Designing a minibinder against a bacterial exonuclease domain protein

The target is an exonuclease domain-containing protein from the Bacteroidota/Chlorobiota group, and the sequence shown may be just one domain of it.

Target sequence: MSGKPYFLVIDFEATCWEGESQADQRADQEMIEIGCVVVDKDSTDILNKFSSFVRPVRYPLLSDYCSALTGITQTDVDTAPTFPYALGMMVDQLGNPLDYLFCSWGEFDRYLLRSACRYHRVPYPFDDGHLDLKPLFSEQVSGRNVPMQRALDMLGIPYKGQLHRALDDAQHIALILKEMLA

The site includes a helical patch formed by target Glu107, Phe108 and Tyr111, with Ala23, Arg26 and Gln29 nearby. It also takes in a basic stretch, where Lys134, Arg144 and Arg150 accompany the loop residues Asn145 and Pro147.

The starting binder has 63 residues in three helices: MTVKELLKQIKELSKEFTDEESQEVLEELNEDLSPFVGFDDEESIEYVEKQIKKTKKYLEERR

Predicted complex (target, then binder):
């Protein structure tokens, strides 16, 4: 584990389109929601939460598929800050992002954040550290990579909230992390 | 090469590894990697290729 005092468990939602697989979809998924929770490394308590919708700029009109999957409406994103401002609000709440180990369920959230920072020409807020909880859970519990919902089922943790909403998902990933640390 | 093209390899693996457990592993792999469609930079391609290769190795070792 790093010497950082906090885990920051992050989940993002992004634009998406229906197809035979997402392989048929055009490119440029854009962040539309940030959800994160701060977990104290020593106590494993959830200390703080942040969420924001994000306004996509390259493909600003959400697909019907994306809205149905996430429950995020066109109005939600149309009234939201753009990525630089949403990221800035998160960073301001954290104070010093370098005190946080960025954690996610899978690697995609890390690639999405890097892509958004490059596109919008803003600094990536974390250092090179990242903890992908999916393979870690595989090593400690499941024996293979599993989706978040299966990991919750295996731990006996019911999902409470709206699936595919960033803060609700991040909170449940944090519950998984808490169990793995126990 | 694109992530879309790489994901076709998962479909080919599903034809090769037909038992129920392997199908579940490959379906979950596809769900994990399909958000990368459109992320066709070198780093993303290498990551996706690595995950497919690792999964193929695990399935072969379990035969």
């Amino acid at each position: 584990m790093s010497g950082k005092p906090y885990f920051l468990v992050i989940d993002f939602e992004a634009t998406c389109w229906e197809g035979e697989s997402q392989a048929d979809q055009r490119a440029d998924q854009e962040m539309i929601e940030i959800g994160c929770v701060v977990v104290d490394k020593d106590s494993t308590d959830i200390l703080n939460k942040f969420s924001s919708f994000v306004r996509p700029v390259r493909y600003p009109l959400l697909s019907d598929y994306c809205s149905a999957l996430t429950g995020i409406t066109q109005t939600d994103v149309d009234t939201a800050p753009t990525f630089p401002y949403a990221l800035g609000m998160m960073v301001d709440q954290l104070g010093n992002p370098l005190d946080y180990l960025f954690c996610s369920w899978g690697e995609f959230d890390r690639y999405l954040l890097r892509s958004a920072c490059r596109y919008h020409r803003v600094p990536y807020p974390f250092d090179d550290g990242h903890l992908d909880l999916k393979p870690l859970f595989s090593e400690q519990v499941s024996g293979r990579n599993v989706p978040m919902q299966r990991a919750l089922d295996m731990l006996g943790i019911p999902y409470k909230g709206q699936l595919h909403r960033a803060l609700d998902d991040a909170q449940h990933i944090a519950l998984i992390l808490k169990e793995m640390l126990a | 090469m694109t992530v879309k093209e790489l994901l076709k390899q998962i479909k080919e693996l599903s034809k090769e590894f037909t038992d129920e457990e392997s199908q579940e592993v490959l379906e979950e792999l596809n769900e994990d990697l399909s958000p990368f469609v459109g992320f066709d930079d070198e780093e993303s391609i290498e990551y996706v290729e690595k995950q497919i290769k690792k999964t193929k190795k695990y399935l072969e070792e379990r035969r």

All structures and binding outcomes here are computational predictions, and none comes from an assay. Mutations always refer to the binder. Each variant is built on and compared with the working design, meaning the best so far.

Variant 1 is L7I/D32E. Leu7, in helix 1, has no steady target contact, while Asp32, in helix 2, forms a salt bridge with target Lys134. This variant is predicted to bind the target worse. Glu32 keeps that bridge and Ile7 stays off the target, but binder Glu24 loses target Arg144 and binder Phe39 loses target Leu112. Neither mutation can be blamed alone.

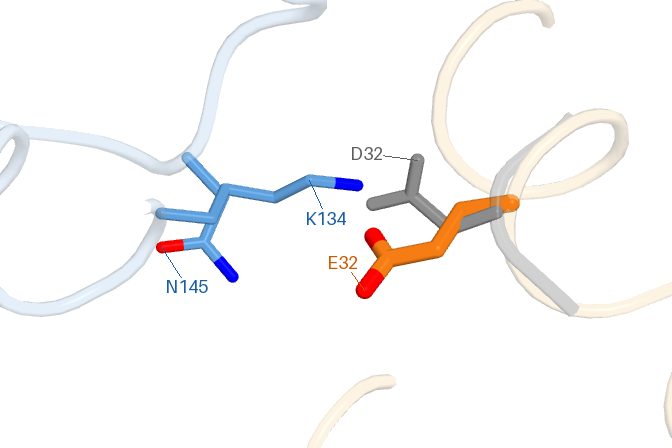
D32E with target Lys134 and Asn145; in the close-ups, old side chains are gray, new ones orange and target residues blue. Dashes in these pictures mark polar contacts in a single prediction; the text counts only contacts that most of the models share.

Variant 2 is L7G, which strips the side chain from the same non-contacting leucine. It is expected to bind far less strongly, and no reliable bound structure emerges. Glycine favors helices poorly and leaves a gap in packing, so Leu7 may support the binder's own fold.

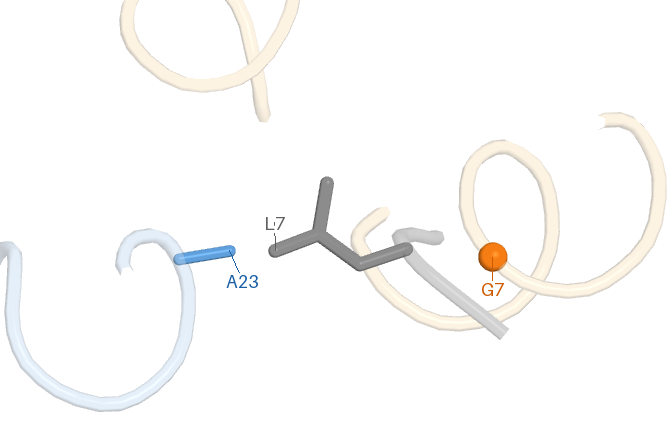
L7G, shown with target Ala23.

Variant 3 is E24F/S34Q, both in helix 2. Glu24 forms salt bridges with target Arg144 and Arg150, and Ser34 grazes target Gln22. Predicted affinity is sharply reduced, with no dependable placement on the target. Phenylalanine is bulky and cannot pair with arginine's charge, though Gln34 could also contribute.

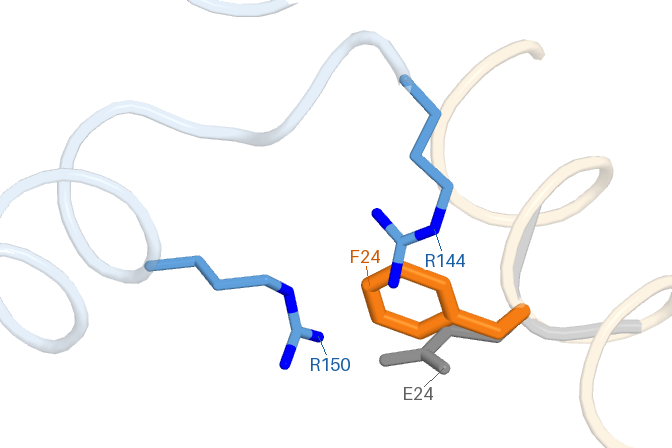
E24F with target Arg144 and Arg150, the variant overlaid on the earlier pose.

Variant 4 is L7I/E43D. Leu7 lies off the interface, while Glu43, in helix 3, rests against target Tyr111 and pairs with target Arg114. Here the variant is modelled as binding worse. The shorter Asp43 only brushes target Tyr111 and Arg118. Binder Glu24 also loses its bridge to target Arg150, and binder Glu28 its bridges to Arg144 and Arg150. Reduced reach may matter, but so may L7I, shared with variant 1.

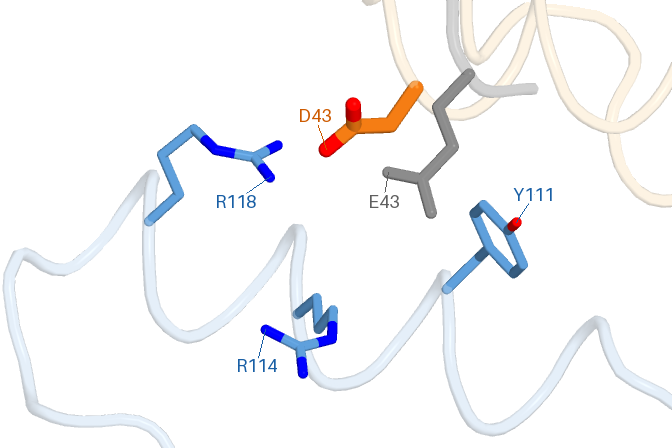
E43D with target Tyr111, Arg114 and Arg118.

Variant 5 is E28W/P35L, in helix 2. Glu28 pairs with target Arg144 and Arg150 and lies against Pro147; binder Pro35 sits on target Phe108. The variant is predicted to bind much less strongly, and the model cannot place it with confidence. Tryptophan removes a charge partner for the arginines and leucine removes proline's backbone constraint, so either could be responsible.

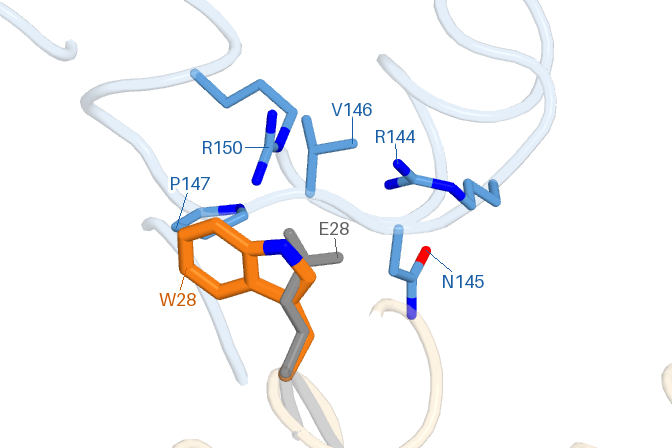
E28W with target Arg144, Pro147 and Arg150, the variant overlaid on the earlier pose.

Variant 6 is K4R/E28N/F36K/F39W. Lys4, in helix 1, touches target Ala23, and Glu28 pairs with the target arginines. Phe36, in helix 2, contacts target Glu107, Phe108 and Tyr111, while Phe39, in the following loop, contacts Phe108, Tyr111, Leu112 and Ser115. Computed affinity falls steeply, leaving no trustworthy complex. Losing an acid and putting lysine on an aromatic patch are plausible causes, but the mutations cannot be separated.

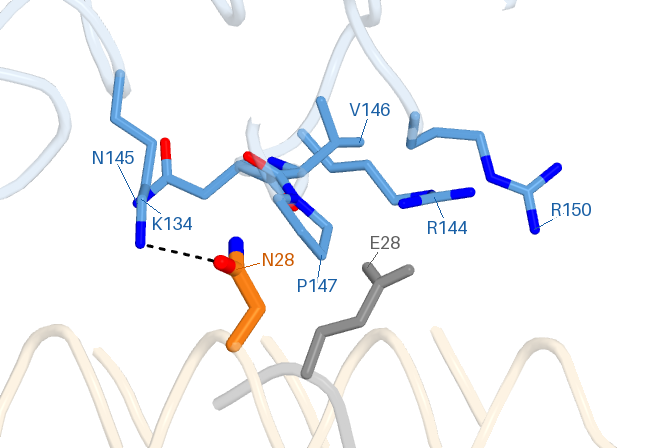
E28N with target Lys134, Arg144, Pro147 and Arg150.

Variant 7 is G38V/E43Y. Gly38, in the loop after helix 2, barely reaches target Ala27, and Glu43 contacts target Tyr111 and Arg114. The prediction is far worse binding, without a convincing pose. Loop glycines often adopt backbone angles that valine resists, which could explain this, although Glu43's charge is lost too.

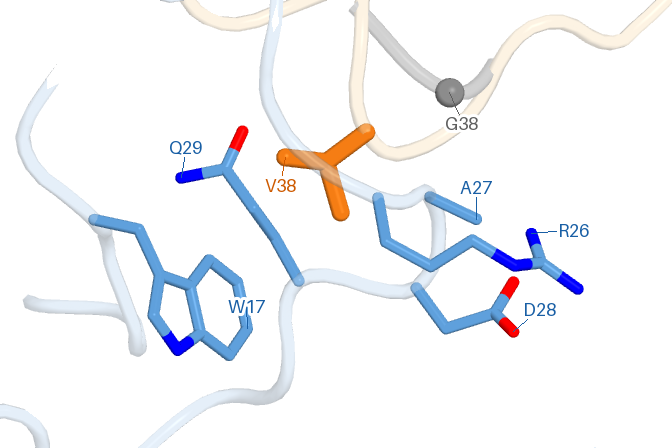
G38V with target Arg26, Ala27 and Gln29, the variant overlaid on the earlier pose.

Variant 8 is E24I/F36L. Glu24 pairs with target Arg144 and Arg150, and Phe36 lies on target Glu107, Phe108 and Tyr111. This variant is expected to bind far more weakly, and its position is uncertain. Isoleucine offers the arginines no polar partner, and leucine lacks a flat ring for the aromatic patch. Either loss might suffice.

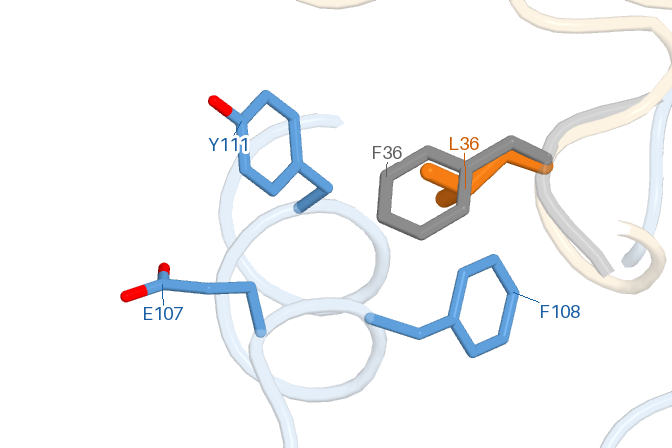
F36L with target Glu107, Phe108 and Tyr111, the variant overlaid on the earlier pose.

Variant 9 is E43F/Y47R, in helix 3. Glu43 contacts target Tyr111 and Arg114, while Tyr47 covers target Glu107 and Tyr111. Modelled affinity is greatly reduced, and no reliable complex forms. Arginine might seem to suit Glu107, but it may replace the ring's packing poorly. The share due to Phe43 is unknown.

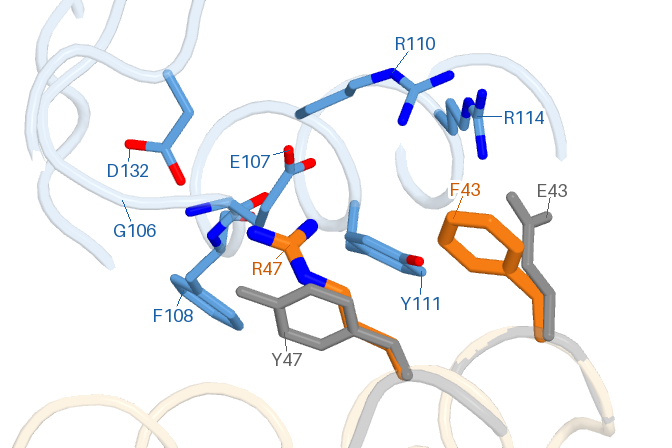
E43F/Y47R with target Glu107, Arg110, Tyr111 and Arg114, the variant overlaid on the earlier pose.

Variant 10 is Y47Q, changing only the ring that covers target Glu107 and Tyr111. It is predicted to bind worse. Gln47 hardly touches Glu107, and the binder shifts. Binder Glu28 gains target Lys134 and Asn145, and binder Asp32 hydrogen-bonds to Asn145, but the bridges from Glu24 and Glu28 to target Arg144 disappear, as does Lys4's contact with target Ala23. The ring seems to help set the binder's position.

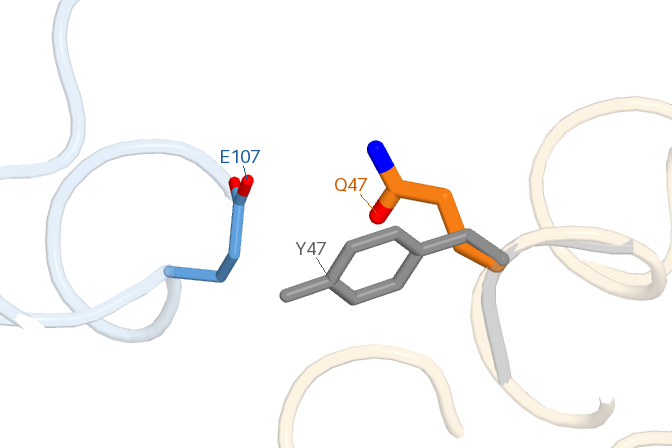
Y47Q with target Glu107, the old binder overlaid on the new pose.

Variant 11 is E28D, shortening the acid that meets target Arg144, Arg150 and Pro147. This variant is expected to bind more strongly, and it becomes the working design. Asp28 retains those contacts, and binder Glu24 now also packs against Arg150. A shorter, less flexible acid may hold the same charge pairing in a snugger fit.

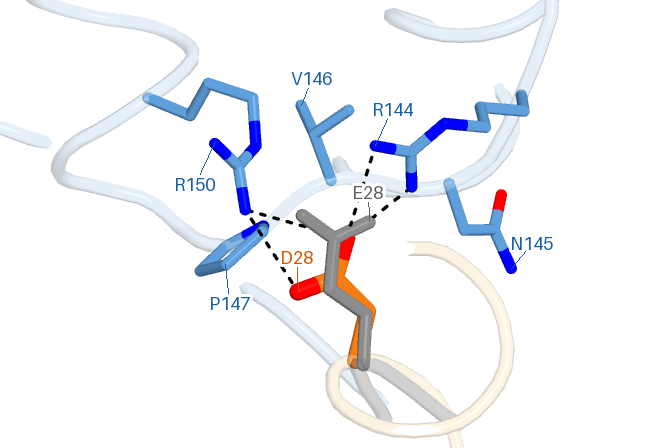
E28D with target Arg144, Pro147 and Arg150.

Variant 12 is F36W/F39H. Both phenylalanines lie on target Phe108 and Tyr111, with Phe36 also reaching Glu107 and Phe39 reaching Leu112 and Ser115. Predicted affinity improves, and both mutations are carried forward. Trp36 covers the same residues with a larger ring. His39 keeps Phe108 and Tyr111, trades Leu112 and Ser115 for Ala27, and hydrogen-bonds to Gln29, Tyr111 and the Arg26 backbone.

Elsewhere, binder Asp41 gains a hydrogen bond to target Tyr111 and binder Glu31 meets target Pro147, while binder Lys4 leaves target Ala23 and binder Glu43 slips from Tyr111. A polar ring appears to suit the edge of this patch, though the credit belongs to the pair.

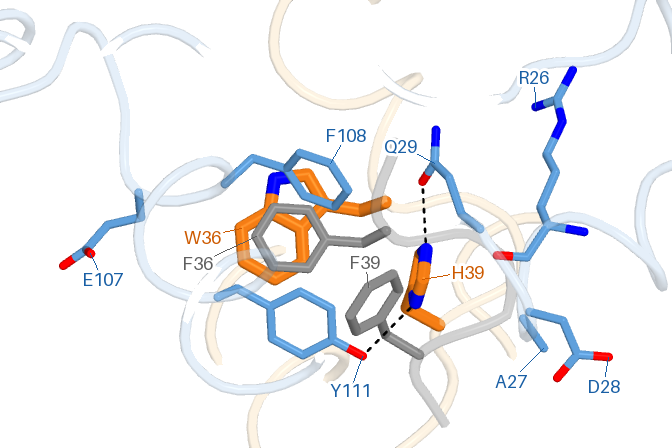
F36W/F39H with target Arg26, Gln29, Glu107, Phe108 and Tyr111.

Variant 13 is K4A/D41V. Lys4 now forms a salt bridge with target Glu20, and the loop residue Asp41 hydrogen-bonds to target Tyr111. This variant is computed to bind worse. Ala4 has no steady contact, Val41 merely grazes Tyr111, and binder His39 loses its bond to the target Arg26 backbone. The loss of these polar links is the likely cost.

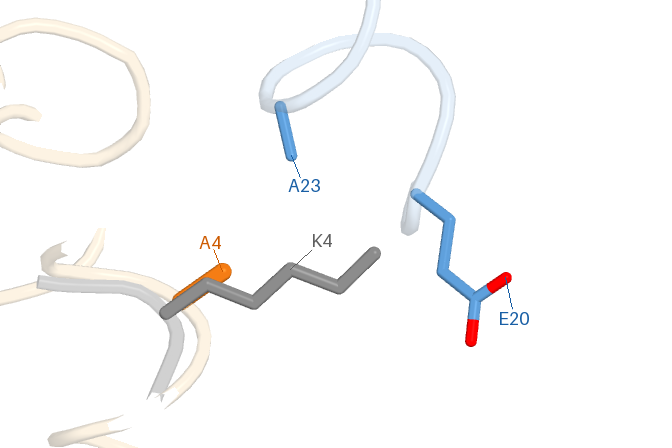
K4A with target Glu20 and Ala23.

Variant 14 is E31A/Y47F. Glu31, in helix 2, touches target Pro147, and Tyr47 rests on target Glu107. The variant is predicted to bind about as strongly, and the working design stands. Ala31 loses contact, while Phe47 still packs on Glu107. Together with variant 10, this suggests that the ring matters more than its hydroxyl.

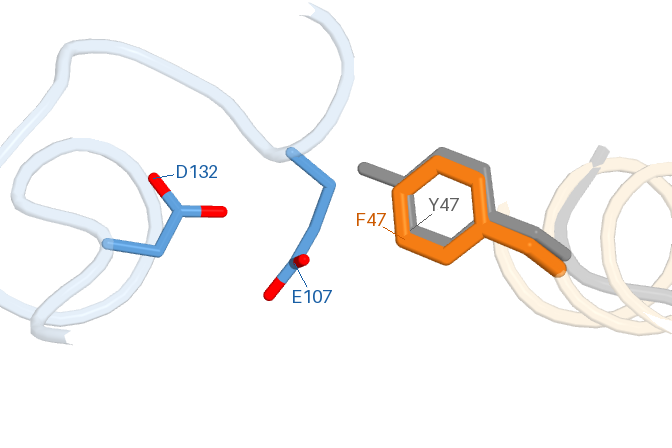
Y47F with target Glu107 and Asp132.

Variant 15 is V25A/D32E, in helix 2. Val25 lies against target Arg144, and Asp32 pairs with target Lys134. Computed affinity improves, making this the working design. Ala25 still touches Arg144, while Glu32 gives up Lys134 and hydrogen-bonds to target Asn145. Alanine's helix preference and glutamate's reach may both help. D32E also appeared in the lower-ranked variant 1, so its value may depend on accompanying mutations.

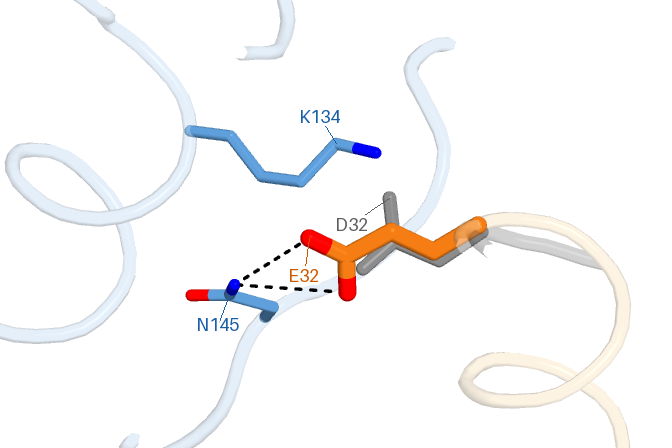
D32E with target Lys134 and Asn145.

Variant 16 is E24Q/E43Y/S44A/Q51R. Glu24 pairs with target Arg144 and Arg150. In helix 3, Glu43, Ser44 and Gln51 only skim target Arg114, Tyr111 and Asn145, respectively. This variant is predicted to bind better, and all four mutations are kept. Gln24 gives up the salt bridges but still packs on Arg150. Tyr43 hydrogen-bonds to target Glu107 and joins Ala44 and Asp41 in packing on Tyr111, while Arg51 lies against Asn145. Binder Glu31 loses target Pro147, and binder His39 loses target Ala27.

Firmer helix 3 contacts plausibly outweigh these losses. Tyrosine is evidently tolerated at position 43 here, which points to G38V or the earlier background as the trouble in variant 7.

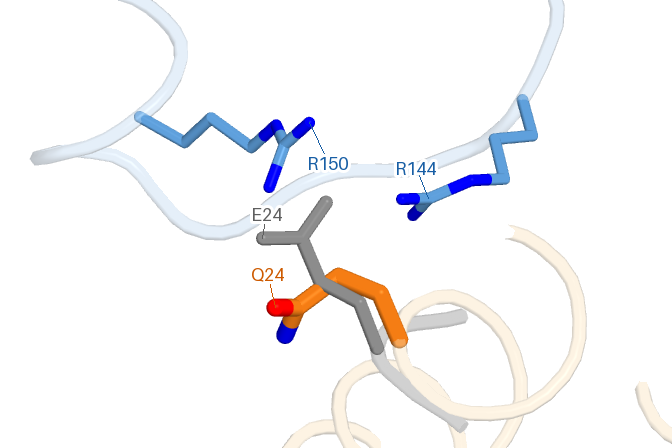
E24Q with target Arg144 and Arg150.

Variant 17 is A25P/D41E. Ala25 touches target Arg144, and Asp41 packs against and hydrogen-bonds to target Tyr111. The variant is expected to bind less strongly. Both new residues keep those contacts, and binder Glu31 regains target Pro147. However, binder Glu21 loses a salt bridge to Arg144, and binder Ala44 leaves Tyr111. Proline may distort helix 2, though the longer Glu41 could also disturb the fit.

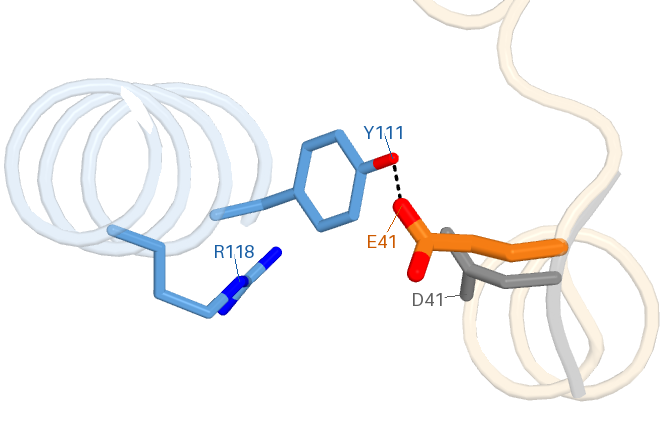
D41E with target Tyr111 and Arg118.

Variant 18 is D28N/E31Y/V37L/A44L. Asp28 pairs with target Arg144 and packs on Pro147, which binder Glu31 scarcely touches. Val37, in the loop, meets target Ala23, and Ala44 meets target Tyr111. Predicted affinity drops heavily, with no credible bound arrangement. Neutralizing position 28 while enlarging the other side chains could cause both lost attraction and crowding.

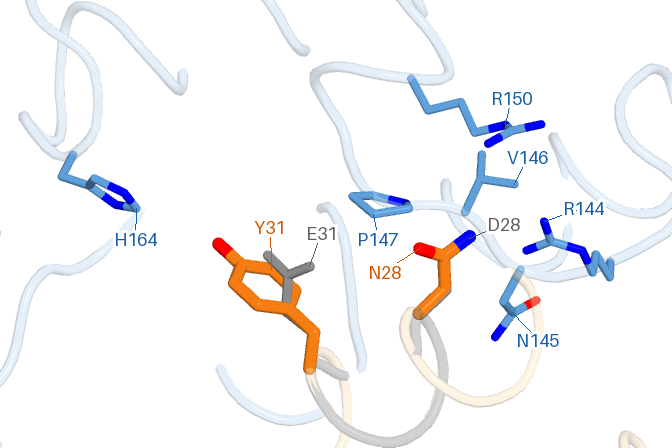
D28N/E31Y with target Arg144, Pro147, Arg150 and His164, the variant overlaid on the earlier pose.

The best design overall is variant 16, which carries E24Q/V25A/E28D/D32E/F36W/F39H/E43Y/S44A/Q51R. It is predicted to bind far better than the start, and its interface is modelled with confidence.

Final sequence: MTVKELLKQIKELSKEFTDEESQQALEDLNEELSPWVGHDDEYAIEYVEKRIKKTKKYLEERR

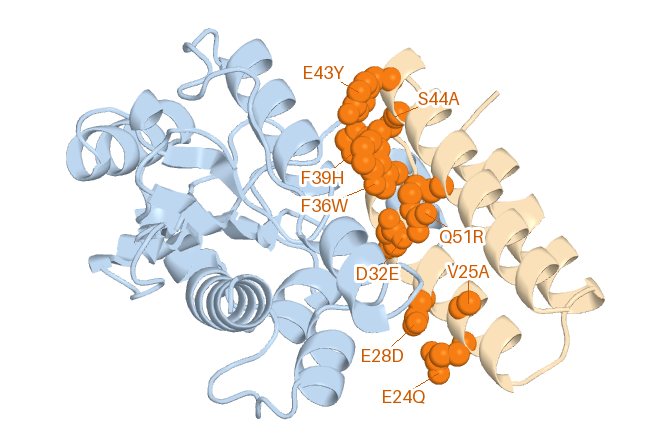
The final complex, with the target pale blue, the binder pale orange and side chains that differ from the start as orange spheres.

Against target Glu107, Phe108 and Tyr111, the predictions favor rings: tryptophan at binder position 36, tyrosine or phenylalanine at 47, and hydrogen-bonding rings at 39 and 43. Binder Asp41 and a small Ala44 complete the packing around Tyr111. Nearby, binder Pro35 and Val37 meet target Phe108 and Ala23, and the backbone at positions 34 and 35 hydrogen-bonds to target Arg26.

Along the target's basic stretch, the predictions favor an acid at binder position 28, preferably aspartate, joining Glu21 in pairing with target Arg144. Position 24 accepts glutamate or glutamine, position 25 suits alanine, and binder Glu32 and Arg51 reach target Asn145.

The predictions argue against glycine at position 7 and glutamine at 47. Less certainly, because these came in combinations, they disfavor hydrophobic residues at 24, neutral ones at 28, non-aromatic ones at 36, proline at 25, and valine at 38 or 41.